# Mutating an antibody Fv against a Micromonosporaceae putative membrane protein

The target, a putative membrane protein from Micromonosporaceae: MTFASSVELLVRQISHWTPARWRGHADAVRALVQVLADAGADAEGLPRRGVPTLPDTALADQVRVLAADLMAAHPPPDVLERVEADVTALRHALRDS

The starting Fv, numbered sequentially along each chain: VH: EVQLVESGGGLVQPGGSLRLSCAASGFNFILAFIHWVRQAPGKGLEWVGLIFLLLGLTIYDPKFQDRATISADNSKNTAYLQMNSLRAEDTAVYYCARSLDSGLDYWGQGTLVTVSS VL: DIQMTQSPSSLSASVGDRVTITCRASRDIIDFLNWYQQKPGKAPKVLIYYADSLEEGVPSRFSGSGSGTDYTLTISSLQPEDFATYYCLQSVNFQYTFGQGTKVEIK

All structures and outcomes here came from computational prediction, and no affinity was measured.

## Mutant 1: H:Thr58→Ile

H:Thr58 sat in CDR-H2 and made no persistent contact with the target (H: and L: mark the binder's heavy and light chains; target residues have no prefix). Swapping in isoleucine left the Fv a stronger predicted binder. The new side chain did not engage the target either, so contacts did not explain the gain. The mutation was kept.

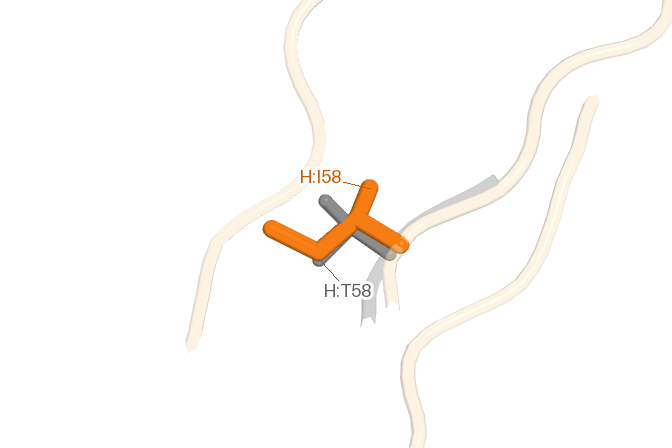
H:Thr58→Ile, with the old side chain gray and the new one orange; target residues, blue in close-ups, are too distant to appear here. Dashes in these pictures mark polar contacts in a single prediction; the description keeps to bonds found in a majority of the models.

## Mutant 2: H:Leu54→Ile + L:Tyr49→Phe

H:Leu54, in CDR-H2, rested against Leu90, while the framework residue L:Tyr49 lay against Arg23 and hydrogen-bonded to it. After both mutations, the Fv was expected to bind about as before. H:Ile54 touched Ala89 and Leu90, whereas L:Phe49, lacking the hydroxyl, let go of Arg23. That bond was probably dispensable, or its loss was offset elsewhere. Neither mutation was kept.

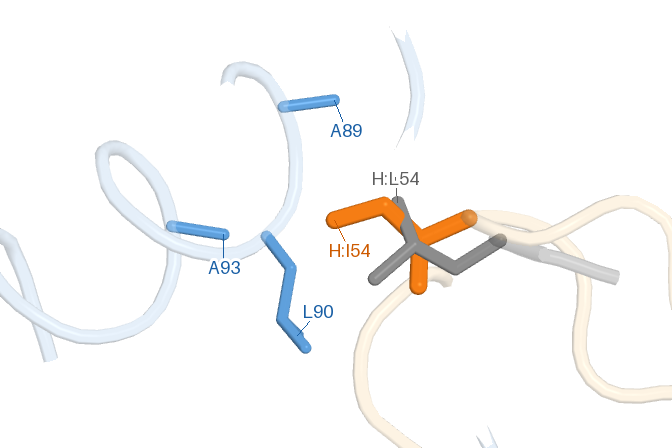
H:Leu54→Ile beside target residues Ala89, Leu90 and Ala93.

## Mutant 3: H:Phe33→Glu + H:Leu54→Phe

H:Phe33, in CDR-H1, covered Asp27, Ala28 and Ala31 on a target helix, and H:Leu54 touched Leu90. With this pair, the Fv ranked far below the best design so far in predicted binding, and both were dropped. No reliable bound structure emerged. A glutamate beside Asp27 would plausibly trade packing for charge repulsion, although the bulkier H:Phe54 may also have contributed.

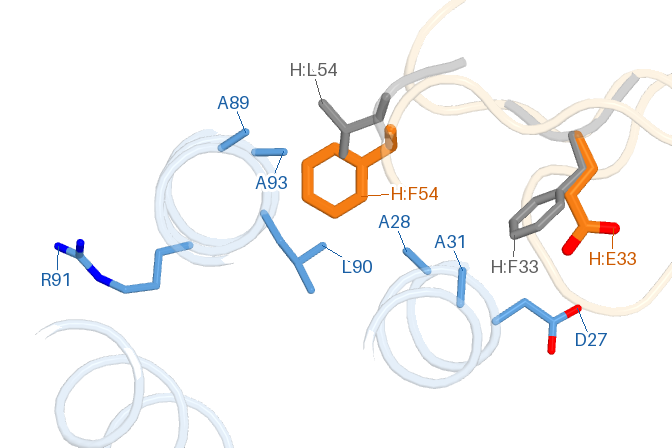
H:Phe33→Glu + H:Leu54→Phe, overlaid on the earlier pose, with target residues including Asp27, Ala31 and Leu90.

## Mutant 4: H:Phe33→Asn + H:Phe52→Trp

H:Phe52, in CDR-H2, shared the Ala28 and Ala31 surface with H:Phe33. With both replaced, the Fv was predicted to grip the target far worse, and the pair was discarded. The complex was too uncertain to read contacts from. Asparagine may have covered the alanine methyl groups poorly, or tryptophan may have been too large to lie against the helix.

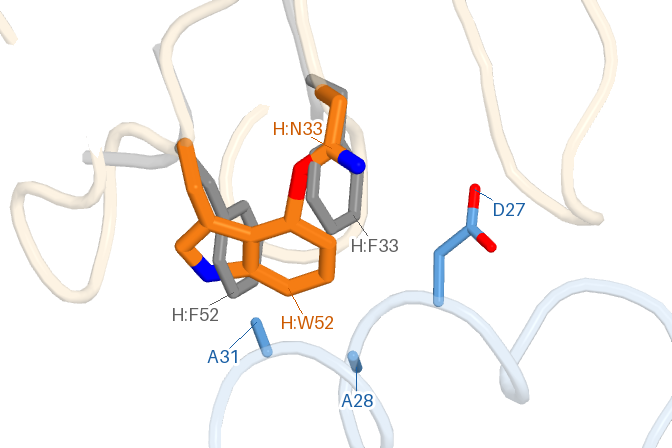
H:Phe33→Asn + H:Phe52→Trp with target residues Asp27, Ala28 and Ala31.

## Mutant 5: H:Leu54→Pro + L:Phe94→Ile

H:Leu54 leaned on Leu90, and L:Phe94, in CDR-L3, on Arg30 and Ala31. Both were changed, and the computed outcome for binding was a steep decline. H:Pro54 only grazed Asp86 and Ala89, and L:Ile94 made no lasting contact. Other contacts shifted too, with H:Leu57 leaving Ala31 and H:Leu31 reaching Ala93 and Ser97. Lost packing at either mutated site could have been responsible, and proline may also have distorted CDR-H2. Neither was retained.

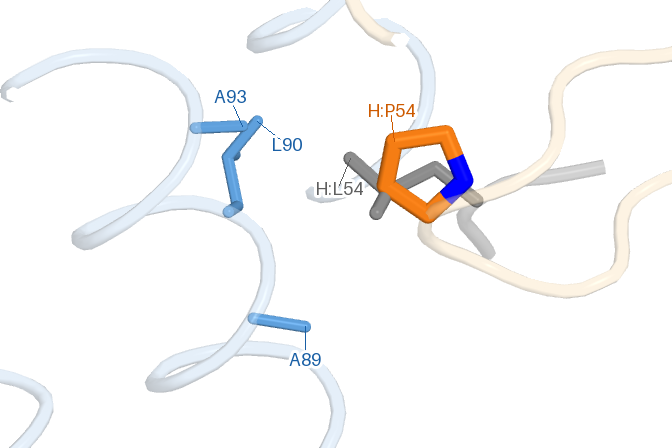
H:Leu54→Pro near target residues Ala89, Leu90 and Ala93.

## Mutant 6: H:Leu55→Asp + L:Asn93→Asp

H:Leu55, in CDR-H2, nestled among Ala31, Leu32 and Asp86. L:Asn93, in CDR-L3, touched Pro52 and hydrogen-bonded to Thr53 in a target loop. When the two aspartates were introduced, the predicted verdict for binding was severe impairment, and they were dropped. The Fv could not be placed with confidence. Burying a carboxylate beside Asp86 was probably costly, but H:Asp55 was not the only suspect, since L:Asp93 lacked asparagine's hydrogen-bond donor.

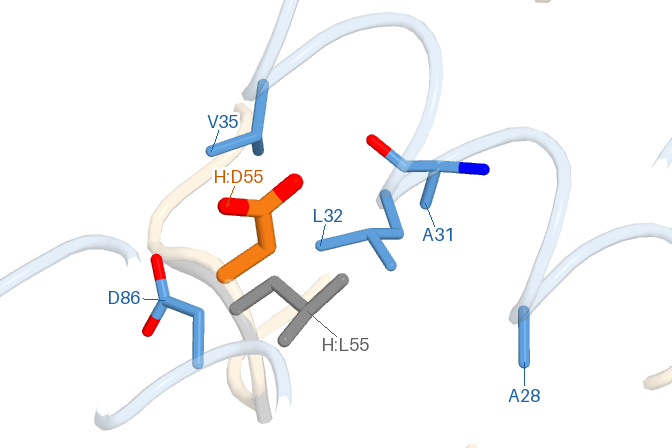
H:Leu55→Asp, overlaid on the earlier pose, among target residues including Ala31, Leu32 and Asp86.

## Mutant 7: L:Asn93→Leu

L:Asn93 held Thr53 through both its side chain and its backbone. Swapping in leucine left the Fv a weaker predicted binder, so asparagine stayed. L:Leu93 lay along Gly50, Val51 and Pro52 and kept the backbone bond to Thr53, but the side-chain bonds disappeared, as did the contact between L:Ile30 and the target's Leu54. The extra nonpolar contact apparently did not repay those losses.

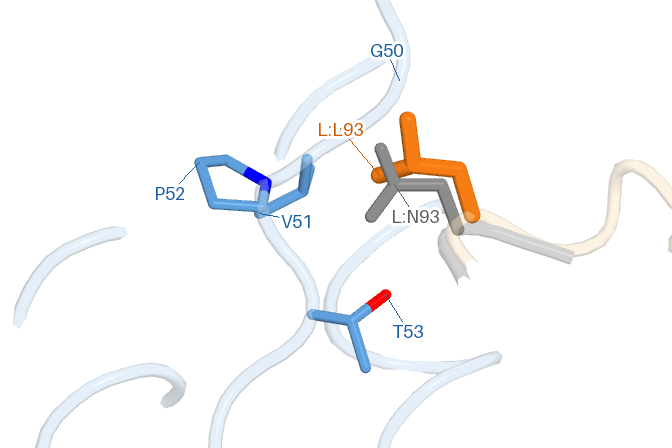
L:Asn93→Leu alongside target residues Gly50, Val51, Pro52 and Thr53.

## Mutant 8: H:Phe52→Leu + H:Asp101→Asn

H:Phe52 covered Ala28 and Ala31. H:Asp101, in CDR-H3, formed a salt bridge with Arg23 and a hydrogen bond to the Gly24 backbone. After these mutations, the Fv was predicted to bind tighter, and both were carried forward.

H:Leu52 merely brushed the two alanines. H:Asn101 gave up the salt bridge but settled against Arg23 and Ala26, hydrogen-bonding to the Trp22 backbone, to Asp56 and, through its own backbone, to Asp27. Nearby, H:Ser99 gained a bond to Asp27, and H:Leu100 a main-chain bond with Ala26. A neutral amide probably suited a site near two target aspartates better than another carboxylate did, though neither mutation was tested alone.

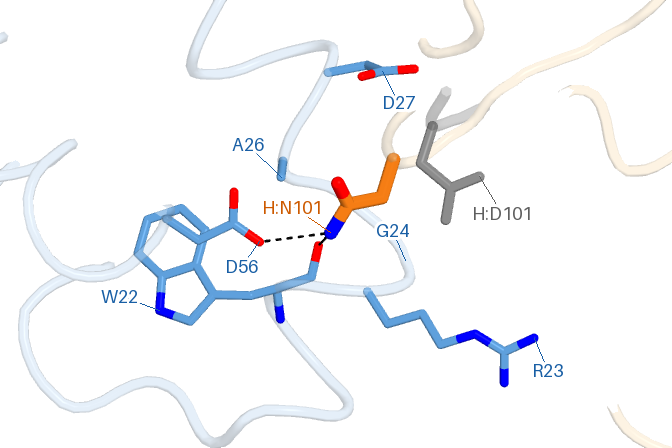
H:Asp101→Asn with target residues including Trp22, Arg23, Asp27 and Asp56.

## Mutant 9: L:Val92→Tyr + L:Gln95→Pro

In CDR-L3, L:Val92 touched Thr53, while L:Gln95 had no consistent partner on the target. With this pair, the Fv ranked above the best design so far in modelled binding, and both were kept.

L:Tyr92 spread across Pro52 and Thr53 and made backbone hydrogen bonds to Thr53. Elsewhere, H:Asn101 and H:Ser102 gained bonds to Arg30, although L:Ile30 lost its hold on the target loop. The ring may have seated that loop better, or L:Pro95, itself still out of contact, may have stiffened CDR-L3.

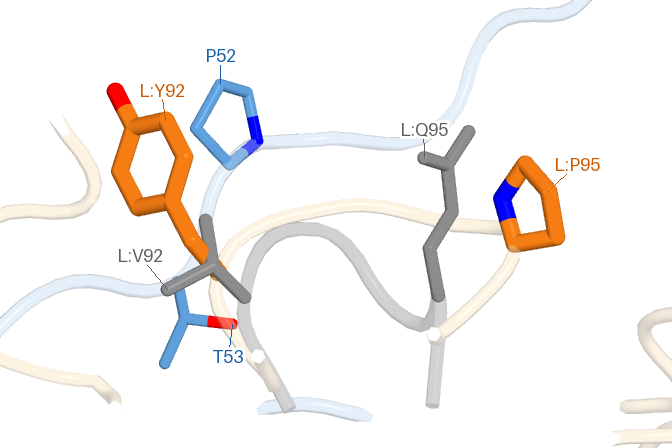
L:Val92→Tyr + L:Gln95→Pro with target residues Pro52 and Thr53.

## Mutant 10: L:Ser91→Thr

L:Ser91, in CDR-L3, hydrogen-bonded to Thr53 through its backbone. With threonine there, the Fv was predicted to grip the target about the same. The bond persisted, presumably because a main-chain interaction had little to gain or lose from an added methyl group. Serine was retained.

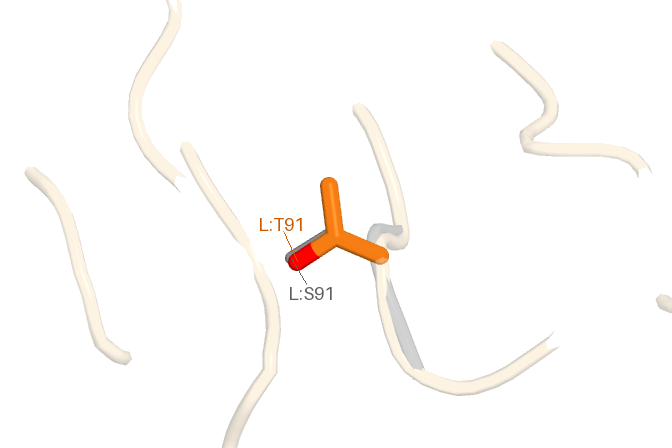
L:Ser91→Thr, with no target residue near enough to be drawn.

## Mutant 11: H:Leu55→Gly + L:Asn93→Tyr

H:Leu55 still sat against Ala31, Leu32 and Asp86, while L:Asn93 by now touched only Pro52. Both were replaced, and the computed outcome for binding was a large decline, so neither was kept. No dependable binding mode was found. Glycine probably emptied a hydrophobic contact and loosened CDR-H2, but tyrosine could also have crowded the target loop.

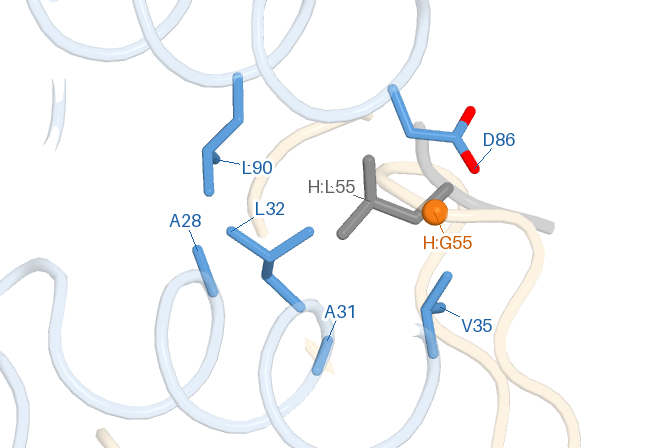
H:Leu55→Gly, overlaid on the earlier pose, with target residues including Ala31, Leu32 and Asp86.

## Mutant 12: H:Leu31→Ile + H:Ile59→Gly

H:Leu31, in CDR-H1, contacted Ala93, and H:Ile59, in CDR-H2, just skimmed Gln34. When these mutations were introduced, the predicted verdict for binding was marked impairment, and both were rejected.

H:Ile31 still met Ala93, and H:Gly59 had no stable contact. However, H:Leu52 lost Ala31, H:Leu57 lost Gln34, and H:Ser102 lost its bond to Arg30. The small changes at the mutated sites hardly explained the fall; glycine may have removed support for CDR-H2, though a cost from H:Ile31 could not be excluded.

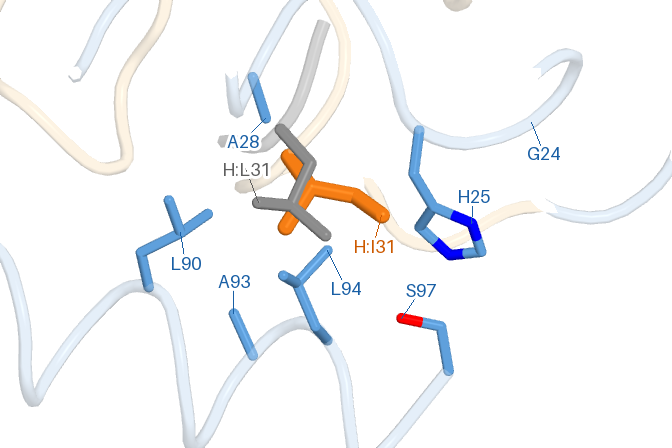
H:Leu31→Ile with target residues including Leu90, Ala93 and Leu94.

## Mutant 13: H:Leu100→Arg + H:Asn101→Phe

In CDR-H3, H:Leu100 touched Gly24 and made main-chain bonds with Ala26 and Asp27, while H:Asn101 hydrogen-bonded to Trp22, Asp27, Arg30 and Asp56. Swapping in arginine and phenylalanine left a far weaker predicted binder, which was set aside. Its position on the target was uncertain. Phenylalanine could not supply the amide's hydrogen bonds, and either large side chain might have pushed the loop off the helix.

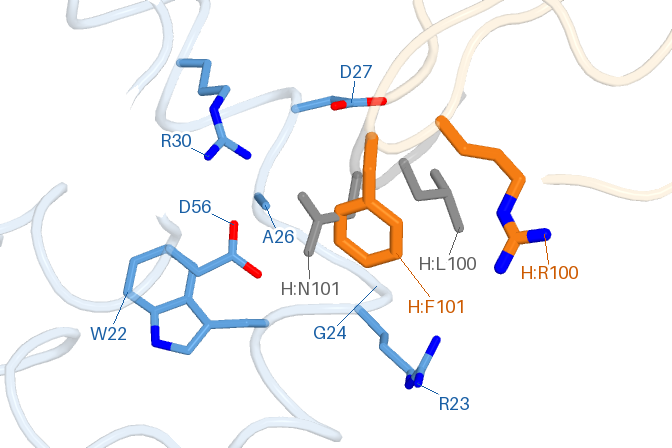
H:Leu100→Arg + H:Asn101→Phe with target residues including Trp22, Asp27, Arg30 and Asp56.

## Mutant 14: L:Phe32→His

L:Phe32, in CDR-L1, lay across Thr53, Leu54 and Pro55 of the target loop. After the mutation to histidine, the Fv was expected to bind far more loosely, so phenylalanine stayed. No trustworthy complex was obtained, but here the loss could be traced to one position. A smaller, more polar ring was probably a poor match for this largely nonpolar stretch.

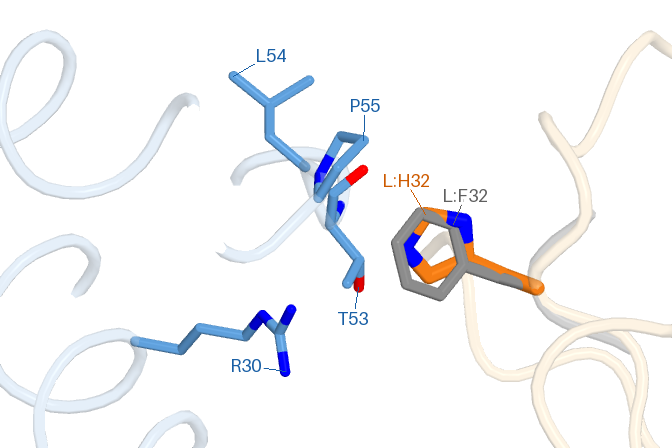
L:Phe32→His, overlaid on the earlier pose, with target residues Arg30, Thr53, Leu54 and Pro55.

## Mutant 15: L:Phe32→Gln + L:Tyr50→Met

L:Phe32 covered Thr53 through Pro55, while L:Tyr50, in CDR-L2, made only glancing contact with Pro55. With this pair, the Fv ranked far below the best design so far in predicted binding, and neither was adopted. The bound arrangement was again unresolved. As with histidine, a polar replacement for L:Phe32 was the likely cause, although the methionine's share was unknown.

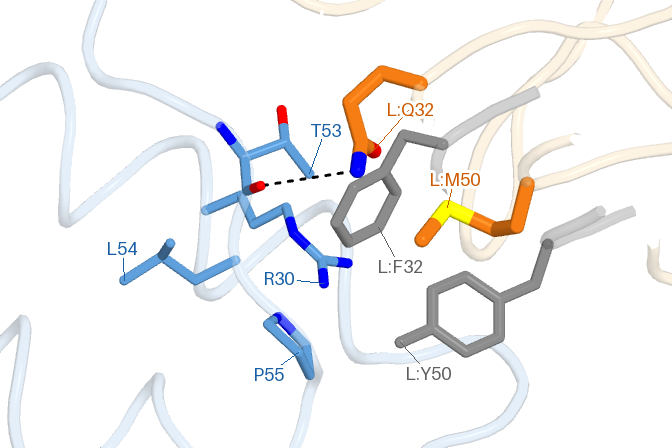
L:Phe32→Gln + L:Tyr50→Met with target residues Arg30, Thr53, Leu54 and Pro55.

## The final design and what the predictions favored

The best design overall was mutant 9: VH: EVQLVESGGGLVQPGGSLRLSCAASGFNFILAFIHWVRQAPGKGLEWVGLILLLLGLIIYDPKFQDRATISADNSKNTAYLQMNSLRAEDTAVYYCARSLNSGLDYWGQGTLVTVSS VL: DIQMTQSPSSLSASVGDRVTITCRASRDIIDFLNWYQQKPGKAPKVLIYYADSLEEGVPSRFSGSGSGTDYTLTISSLQPEDFATYYCLQSYNFPYTFGQGTKVEIK

It carried H:Phe52→Leu + H:Thr58→Ile + H:Asp101→Asn + L:Val92→Tyr + L:Gln95→Pro. It was predicted to bind far better than the starting Fv, through a confidently modelled interface.

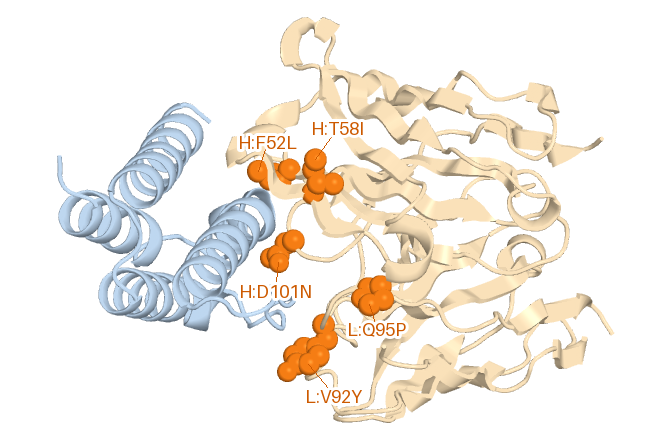
The final complex, with the target pale blue, the binder pale orange and side chains that differ from the start as orange spheres.

On the target's helices, around Ala31, Leu32, Val35 and Leu90, the predictions favored hydrophobic cover from H:Phe33 and the leucines at H:52, H:54, H:55 and H:57. Near Asp27, Arg30 and Asp56, they favored neutral hydrogen-bonding groups, supplied by H:Ser99, H:Asn101, H:Ser102 and the H:Leu100 backbone. Along the loop from Pro52 to Pro55, they favored the rings of L:Phe32 and L:Tyr92, backbone bonds to Thr53, and asparagine over leucine at L:93. Isoleucine at H:58 helped without any steady contact.

The clearest thing to avoid was a polar replacement for L:Phe32. On the less certain evidence of paired mutations, the predictions also disfavored polar or acidic residues at H:33 and H:55, glycine or proline at the CDR-H2 sites tested, loss of the L:Phe94 ring, and bulkier side chains at H:100 and H:101.